Engineer: The target is 3-dehydroquinate dehydratase from Methanocella arvoryzae: MDFPPKVVASVTSKDDAKEAIALGADVVEVRVDLVGGDGPGLVESIYYDIGCPIIVTIRPKFEGGEFDGTDAERVQLFKKLTPYADFADFELRAKNLDELLTTITGTDAVPIVSYHDFDRTPSNEEMLSIINRSVEKGAIGKLAVMPKDMTDVLRLLEITLKSKRPVCTISMGSLGQHSRLVAPVYGSLLTYGYVRRPVAPGQIRVDQLLEGLRILGLR

The starting design is a 67-residue minibinder: SRRRNRPLRIEIVELYRAIVRRARAAGGGDDAEELEIFATYALFYATLVLDSADDLVATIALFERLA

Folding the sequences together gives this model.
Amino acid sequence: MDFPPKVVASVTSKDDAKEAIALGADVVEVRVDLVGGDGPGLVESIYYDIGCPIIVTIRPKFEGGEFDGTDAERVQLFKKLTPYADFADFELRAKNLDELLTTITGTDAVPIVSYHDFDRTPSNEEMLSIINRSVEKGAIGKLAVMPKDMTDVLRLLEITLKSKRPVCTISMGSLGQHSRLVAPVYGSLLTYGYVRRPVAPGQIRVDQLLEGLRILGLR
Amino acid sequence: SRRRNRPLRIEIVELYRAIVRRARAAGGGDDAEELEIFATYALFYATLVLDSADDLVATIALFERLA
Repeated sequence: MDFPPKVVASVTSKDDAKEAIALGADVVEVRVDLVGGDGPGLVESIYYDIGCPIIVTIRPKFEGGEFDGTDAERVQLFKKLTPYADFADFELRAKNLDELLTTITGTDAVPIVSYHDFDRTPSNEEMLSIINRSVEKGAIGKLAVMPKDMTDVLRLLEITLKSKRPVCTISMGSLGQHSRLVAPVYGSLLTYGYVRRPVAPGQIRVDQLLEGLRILGLR
Repeated sequence: SRRRNRPLRIEIVELYRAIVRRARAAGGGDDAEELEIFATYALFYATLVLDSADDLVATIALFERLA
């Protein structure tokens, strides 16, 4: 199946969310873990005042985020926020993933199940297994991995094409930066950019990302 | 606006879950897997691209036939 890729802007402020939409982003991701105590208010203000599609992400430390509460506190925060979300991002490796998934019941939120490896790029067989398990738990699988060389980037792109699943795939860091433009050519549904400062290694500015996708005939 | 169409979007998501439950109850054969994948791409498209009530109602009708 061939769907046009969508551009996500990762934001921590309402001003950045407004600018992202003005630049042409399709959806804003609120990194609630990076905002802290004002995070729920930010999600609500974007929902009511901007009205764009929203991904709610509360990233735990074991997957590279900054959320500083308990598992139970994270579940309660998702229950509060999923009514405002078009997507919610839950980690495949969360021990309470099934409980997290219950927080979207009765809402229009779509689950993204994500897996981040900041150290390496697993084998192709392992990456495909992660994708399959993530899609089986959610609607969309997200896989972000760290390349050690350009062969690792090529392997990430290869499994993107081979998965035949609804996925978002990222080769992180400076070595993998071009995968944020190229993975959509091979079927990645989403690509993540920034407005003012990157929130993940190798991100491209939203406006540059959109122009690159346009050049590639994907926009 | 997206808020005005929210009841239609909730219905689409609930129908999507019914499609997925049916596909997985069939034991995960090739036809069931393709149904689940198609419904997931259609859901993704409806969530980020479709904005009119008419398009969302059409998606509901499609999903009702698949569920």

What does the site look like?

Analyst: The structures and binding effects described here are predictions, not measurements. On binder helix 1, Arg2 and Arg6 form salt bridges with the target's Asp86 and Asp108, respectively. On helix 2, Tyr41, Phe44 and Leu48 cover a largely hydrophobic target surface that includes Phe3, Phe87, Ile140 and Leu189, while binder Glu33 pairs with target Arg165.

Engineer: The first step puts serine in place of Thr40 and glutamate in place of Ala42, on binder helix 2. What happens?

Analyst: Predicted affinity falls sharply. Ser40 keeps threonine's contact with target Pro166 but loses Ala139, and Glu42 only grazes target Phe3. The salt bridge to target Arg165 also goes. Neither mutation can be blamed alone.

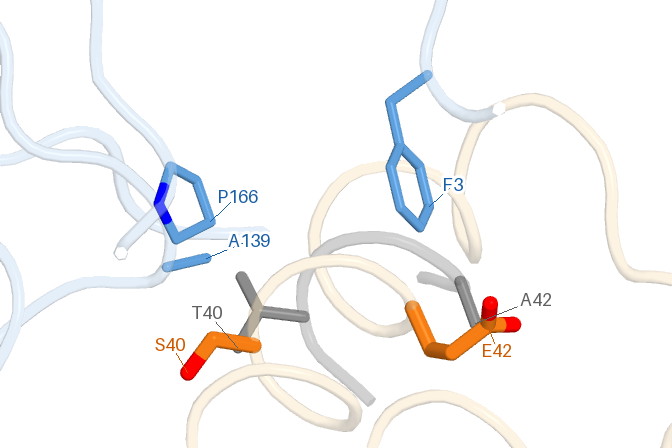
Serine in place of Thr40 and glutamate in place of Ala42, old side chains gray and new orange, with target Phe3, Ala139 and Pro166 in blue. Here and below, any dashes link polar atoms that lie close in one sampled model; only those that persist from model to model count as bonds in the text.

Engineer: What about arginine in place of both Val13 and Ile37, aspartate in place of Glu34 and tryptophan in place of Tyr41?

Analyst: There is a large fall in predicted affinity. Arg13 hydrogen-bonds to a target loop and Arg37 pairs with target Asp2, but Trp41 loses tyrosine's hold on target Arg165, Pro166 and Leu189. The new polar contacts apparently do not compensate.

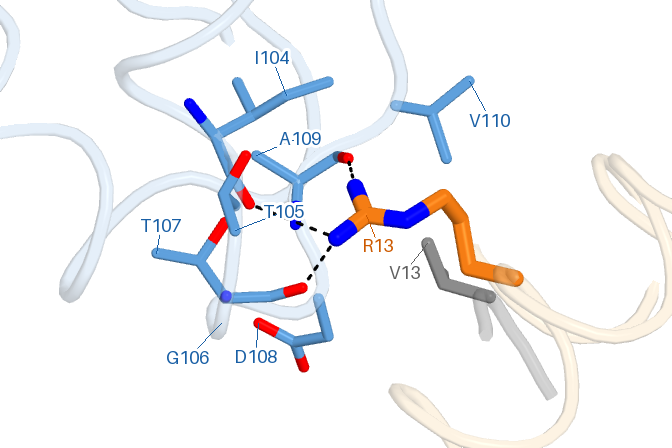
Arginine in place of Val13, beside target Ile104 through Val110.

Engineer: And glutamine in place of Arg6, with tryptophan in place of Glu33?

Analyst: Predicted affinity falls steeply, and no reliable bound arrangement emerges. Both original residues form salt bridges that neutral replacements cannot, which may be the cause.

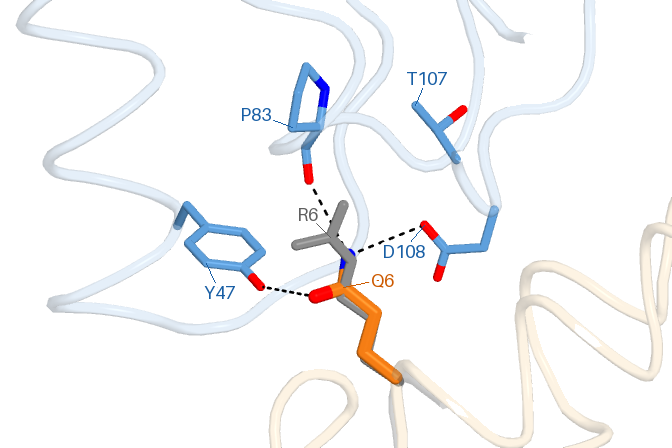
Glutamine in place of Arg6, with target Pro83 and Asp108.

Engineer: How about lysine in place of Arg24 and methionine in place of Tyr41?

Analyst: Predicted affinity holds about level, so the start remains the best design so far. Lys24 preserves the hydrogen bond to the backbone of target Glu136. Met41 gives up the one to target Arg165 but still covers Phe3 and Leu189, suggesting that hydrophobic packing matters more here.

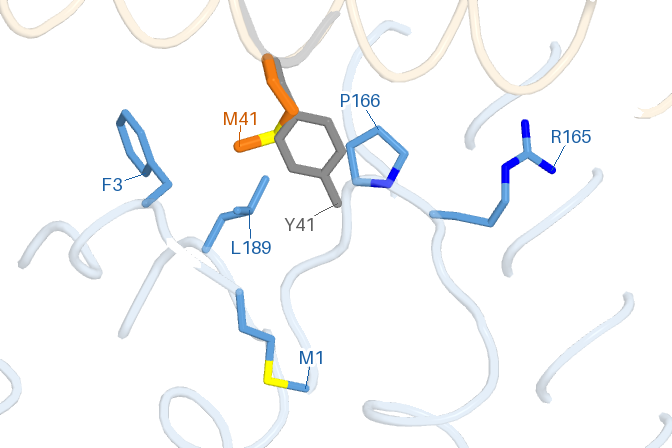
Methionine in place of Tyr41, with target Phe3, Arg165 and Leu189.

Engineer: Next is tyrosine in place of Ile10 and tryptophan in place of Thr47.

Analyst: Predicted affinity probably falls. Tyr10 shifts from target Asp108 toward Gly106. Trp47 reaches beyond target Phe87 to Asp86, Asp108 and Val110, while binder Arg2 loses its salt bridge. The bulky ring may crowd this acidic patch.

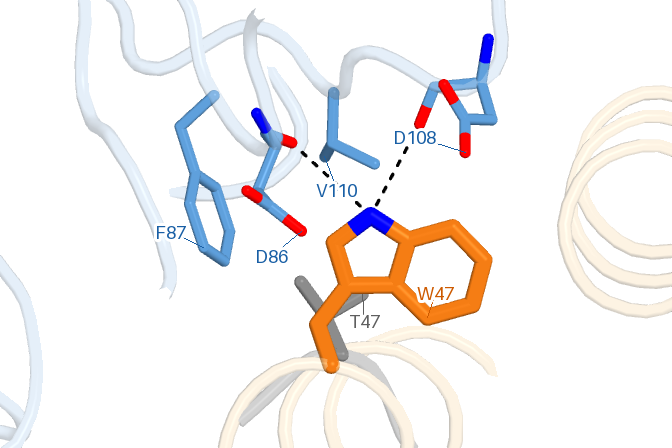
Tryptophan in place of Thr47, with target Asp86, Phe87, Asp108 and Val110.

Engineer: And leucine in place of Arg2, with lysine in place of Thr47?

Analyst: Predicted affinity is essentially unchanged. Leu2 rests against target Tyr48 and cannot pair with Asp86, whereas Lys47 pairs with both target Asp86 and Asp108. One positive charge may be standing in for the other.

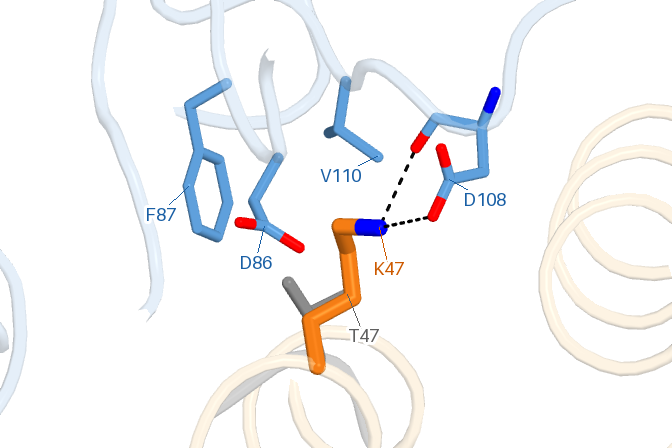
Lysine in place of Thr47, with target Asp86, Phe87 and Asp108.

Engineer: What of alanine in place of Arg3, methionine in place of Arg6, tryptophan in place of Ile37 and isoleucine in place of Thr40?

Analyst: A fall in predicted affinity is likely. Trp37 gains packing around target Pro166, but Ala3 loses target Tyr48 and Ile40 loses target Ala139. Uncharged Met6 merely brushes target Asp108, and that missing salt bridge is one plausible cost.

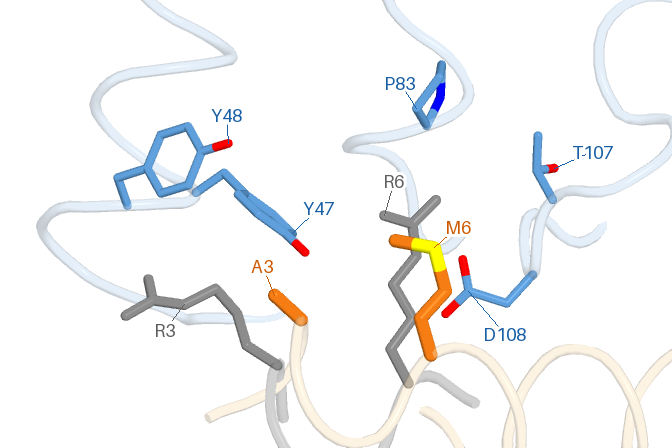
Methionine in place of Arg6 and alanine in place of Arg3, with target Tyr47, Tyr48 and Asp108.

Engineer: Then aspartate in place of Glu34 and phenylalanine in place of Tyr41?

Analyst: Predicted affinity hardly moves. Position 34 makes no lasting target contact either way. Phe41 lies against target Arg165, Pro166 and Leu189 without tyrosine's hydrogen bond, so the hydroxyl seems dispensable.

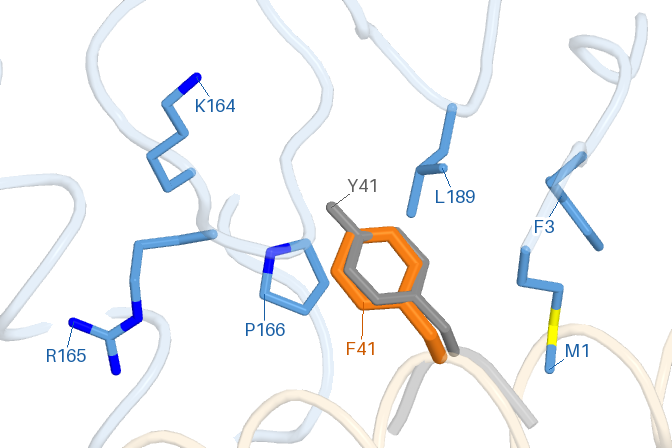
Phenylalanine in place of Tyr41, with target Arg165, Pro166 and Leu189.

Engineer: What does lysine in place of Arg6 do, alongside aspartate in place of Ser52?

Analyst: Predicted affinity stays about the same. The binder's Lys6 reproduces arginine's salt bridge to target Asp108 and its hydrogen bond to the Pro83 backbone, so either positive side chain appears to serve. Position 52, in a binder loop, stays out of contact.

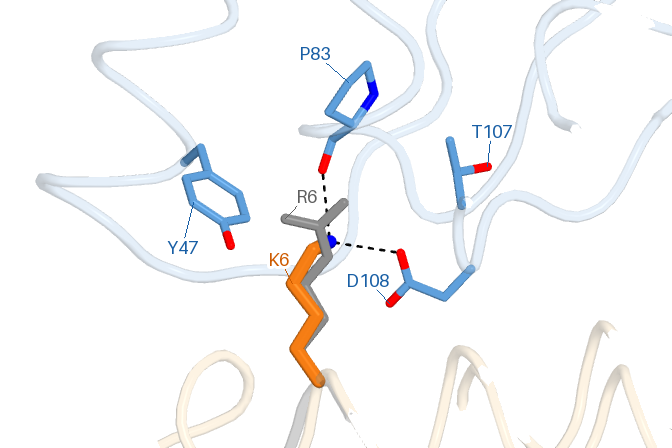
Lysine in place of Arg6, with target Pro83 and Asp108.

Engineer: And tyrosine in place of both Arg2 and Phe44?

Analyst: Predicted affinity falls. Tyr2 trades the salt bridge with target Asp86 for a hydrogen bond. Tyr44 gains hydrogen bonds to the target backbone but leaves Phe87 and Leu190. Either the lost charge or a hydroxyl in this hydrophobic patch could be responsible.

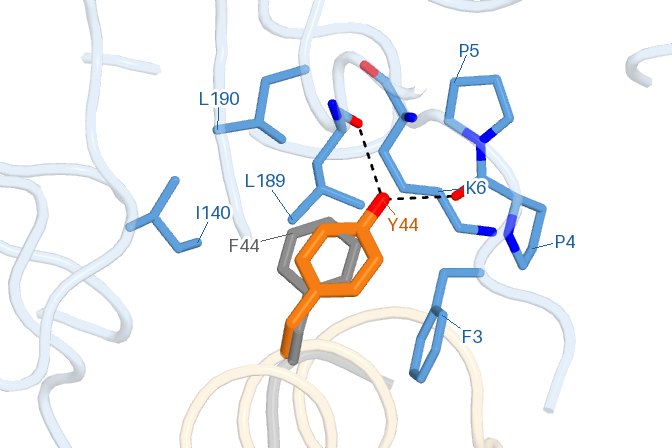
Tyrosine in place of Phe44, with target Lys6, Ile140, Leu189 and Leu190.

Engineer: Still on the starting design, what about arginine in place of Glu14 and aspartate in place of Thr40?

Analyst: Predicted affinity rises, making this the best design so far. Asp40 gives up target Ala139, keeps Pro166 and forms a salt bridge with Arg165. Binder Glu36 also pairs with that arginine, taking over from Glu33. Arg14 has no steady target contact, so the acid at 40 is the likelier contributor, though this step does not isolate it.

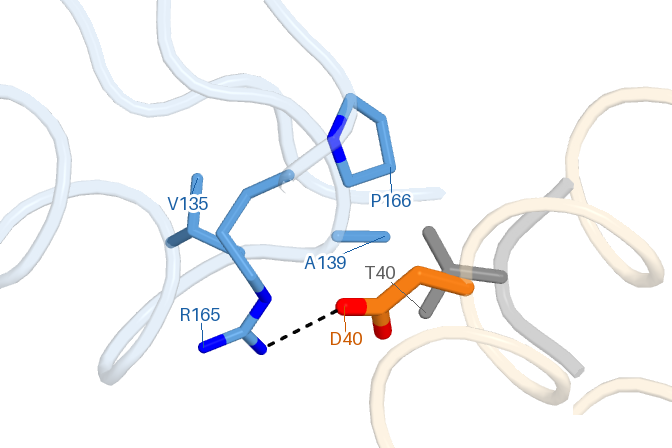
Aspartate in place of Thr40, with target Ala139, Arg165 and Pro166.

Engineer: On that design, take leucine in place of Asn5, alanine in place of Arg21, arginine in place of Tyr45 and valine in place of Leu48.

Analyst: Predicted affinity rises slightly, and all four carry forward. Positions 5 and 21 are out of contact. Arg45 retains target Phe3 but not Met1, and the smaller Val48 retains target Lys6 and Phe87 but not Val27 or Pro53. Those losses do not explain a gain, although binder Arg9 now pairs with target Asp86 and Asp108, which may help.

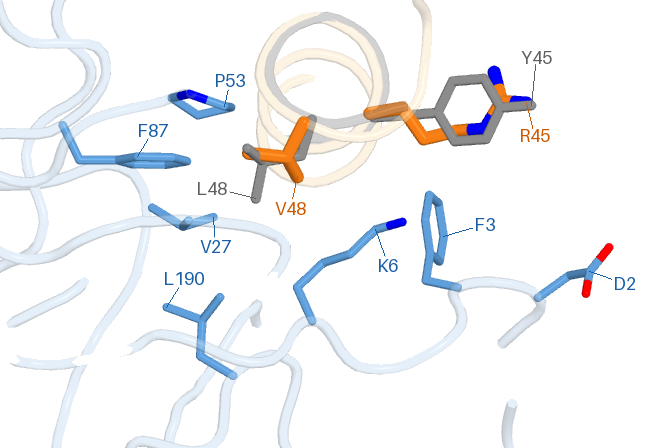
Valine in place of Leu48 and arginine in place of Tyr45, with target Phe3, Lys6 and Phe87.

Engineer: Now valine in place of Arg3, asparagine in place of Ile10, histidine in place of Val13 and phenylalanine in place of Arg45?

Analyst: Predicted affinity falls a long way. His13 adds a hydrogen bond to the backbone of target Asp108, but Asn10 loses most of isoleucine's packing on that loop, and binder Arg6 loses its salt bridge there. Val3 lets go of target Tyr48, while Phe45 keeps target Phe3. Disruption around the acidic loop is a reasonable suspect.

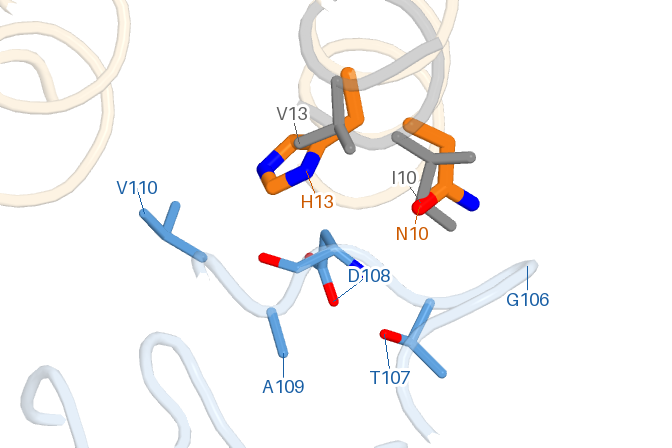
Histidine in place of Val13 and asparagine in place of Ile10, with target Thr107, Asp108 and Val110.

Engineer: What about phenylalanine in place of Arg6 and isoleucine in place of Val48?

Analyst: The fall in predicted affinity is large, and the binder's placement becomes uncertain. Phenylalanine cannot replace the charge facing target Asp108, which seems more serious than enlarging the valine beside target Phe87.

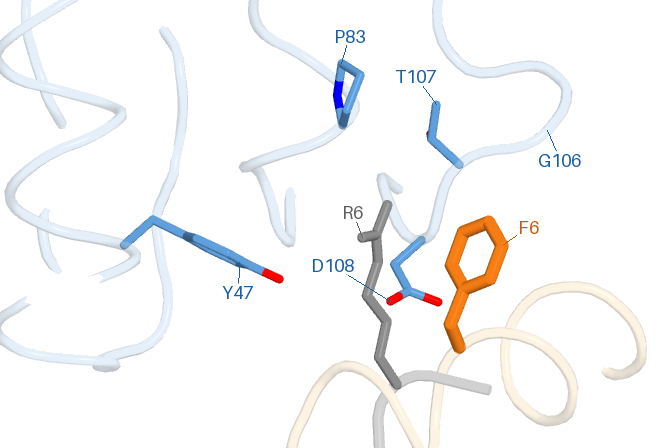
Phenylalanine in place of Arg6, with target Pro83 and Asp108.

Engineer: And leucine in place of Arg17, phenylalanine in place of Tyr41, and aspartate in place of both Glu34 and Ala61?

Analyst: Predicted affinity falls heavily, with no dependable complex to inspect. The mutations at 34 and 41 are tolerated together in an earlier step. Suspicion therefore leans toward losing Arg17, which lies against target Ile104, or adding charge at 61 on binder helix 3.

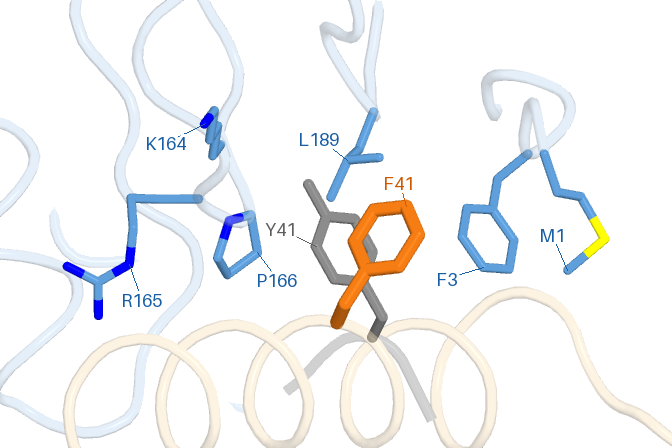
Phenylalanine in place of Tyr41, with target Phe3, Pro166 and Leu189.

Engineer: How about arginine in place of both Val13 and Ile37, tryptophan in place of Tyr41 and tyrosine in place of Arg45?

Analyst: Again predicted affinity falls sharply, and the new contacts cannot be trusted. The mutations at 13, 37 and 41 also appear in the second step. Larger side chains may fit poorly where the originals meet target Asp108, Arg165 and Pro166, but their separate effects are unknown.

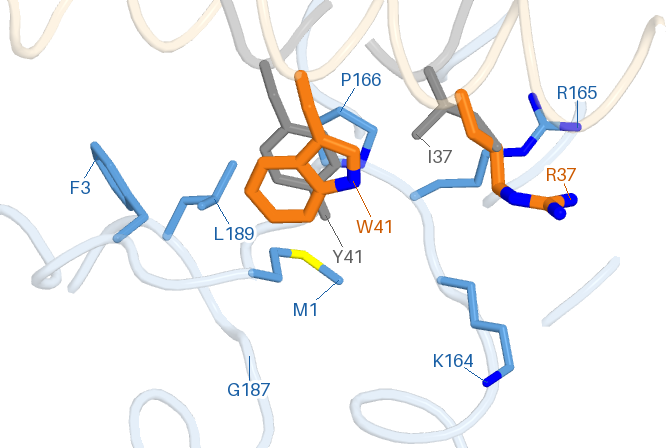
Tryptophan in place of Tyr41 and arginine in place of Ile37, with target Phe3, Arg165 and Pro166.

Engineer: And phenylalanine in place of Tyr41, with leucine in place of Val48?

Analyst: Little changes in predicted affinity, so neither is kept. Phe41 preserves tyrosine's packing without its hydrogen bonds to target Lys164 and Arg165, and Leu48 regains target Pro53. Both positions seem to allow some hydrophobic variety.

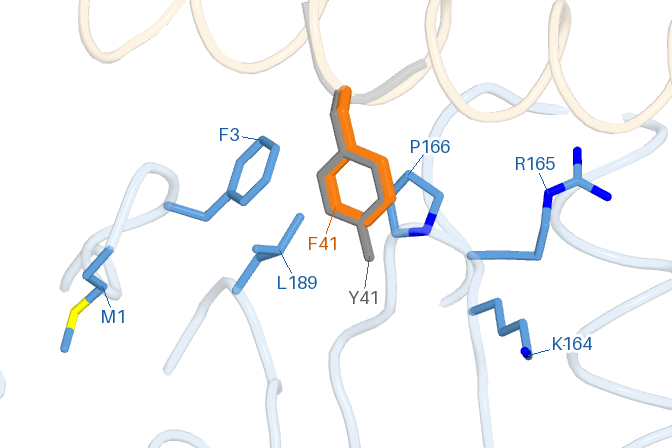
Phenylalanine in place of Tyr41, with target Lys164, Arg165 and Leu189.

Engineer: What about lysine in place of Arg6 and arginine in place of Val57?

Analyst: There is a slight rise in predicted affinity, and both are kept. The binder's Lys6 maintains the bonds to target Pro83 and Asp108, while position 57 on helix 3 stays clear of the target. The contacts do not explain the gain.

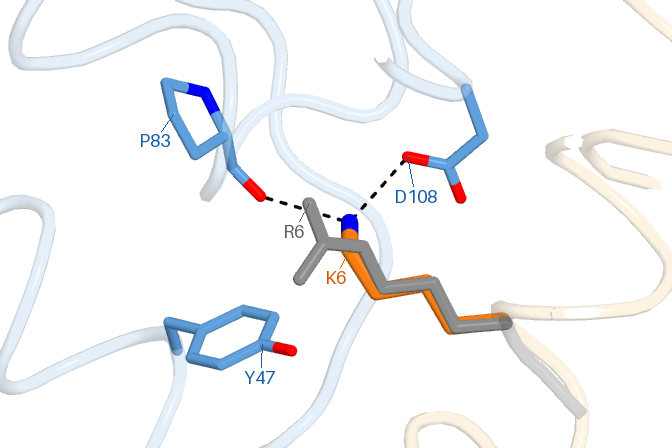
Lysine in place of Arg6, with target Tyr47, Pro83 and Asp108.

Engineer: Which design is best overall?

Analyst: This one, with predicted affinity far above the start: SRRRLKPLRIEIVRLYRAIVARARAAGGGDDAEELEIFADYALFRATVVLDSADDLRATIALFERLA

It carries Leu5, Lys6, Arg14, Ala21, Asp40, Arg45, Val48 and Arg57, and its interface is predicted with confidence.

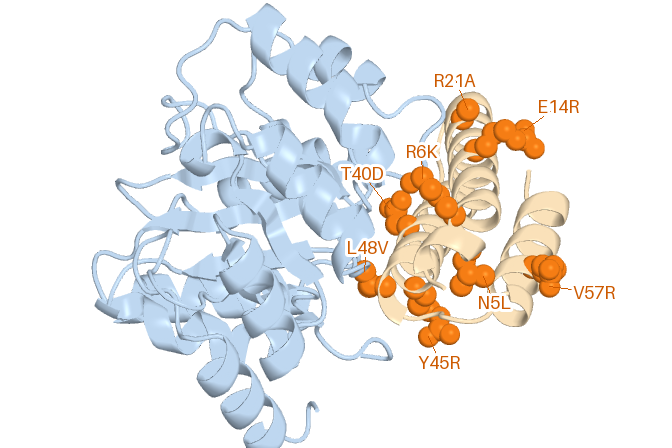
The final complex, target pale blue and binder pale orange, with side chains that differ from the start as orange spheres.

Engineer: So what does this target want from a binder?

Analyst: The predictions favor a hydrophobic center flanked by complementary charges. On helix 1, they favor lysine or arginine at 6, with Arg2 and Arg9, facing target Asp86 and Asp108, and Ile10 and Val13 packed alongside. On helix 2, they favor aspartate at 40, joining Glu36 opposite target Arg165. In between, binder Phe44 covers the hydrophobic patch, position 41 accepts tyrosine, phenylalanine or methionine, and 48 accepts valine or leucine.

They disfavor designs with a neutral residue at 6, tyrosine at both 2 and 44, or arginines at 13 and 37 combined with tryptophan at 41. These mutations all come in groups, so individual blame is an inference. Across the series, added hydrogen bonds do not raise predicted affinity when the salt bridges to the acidic patch or the central packing give way.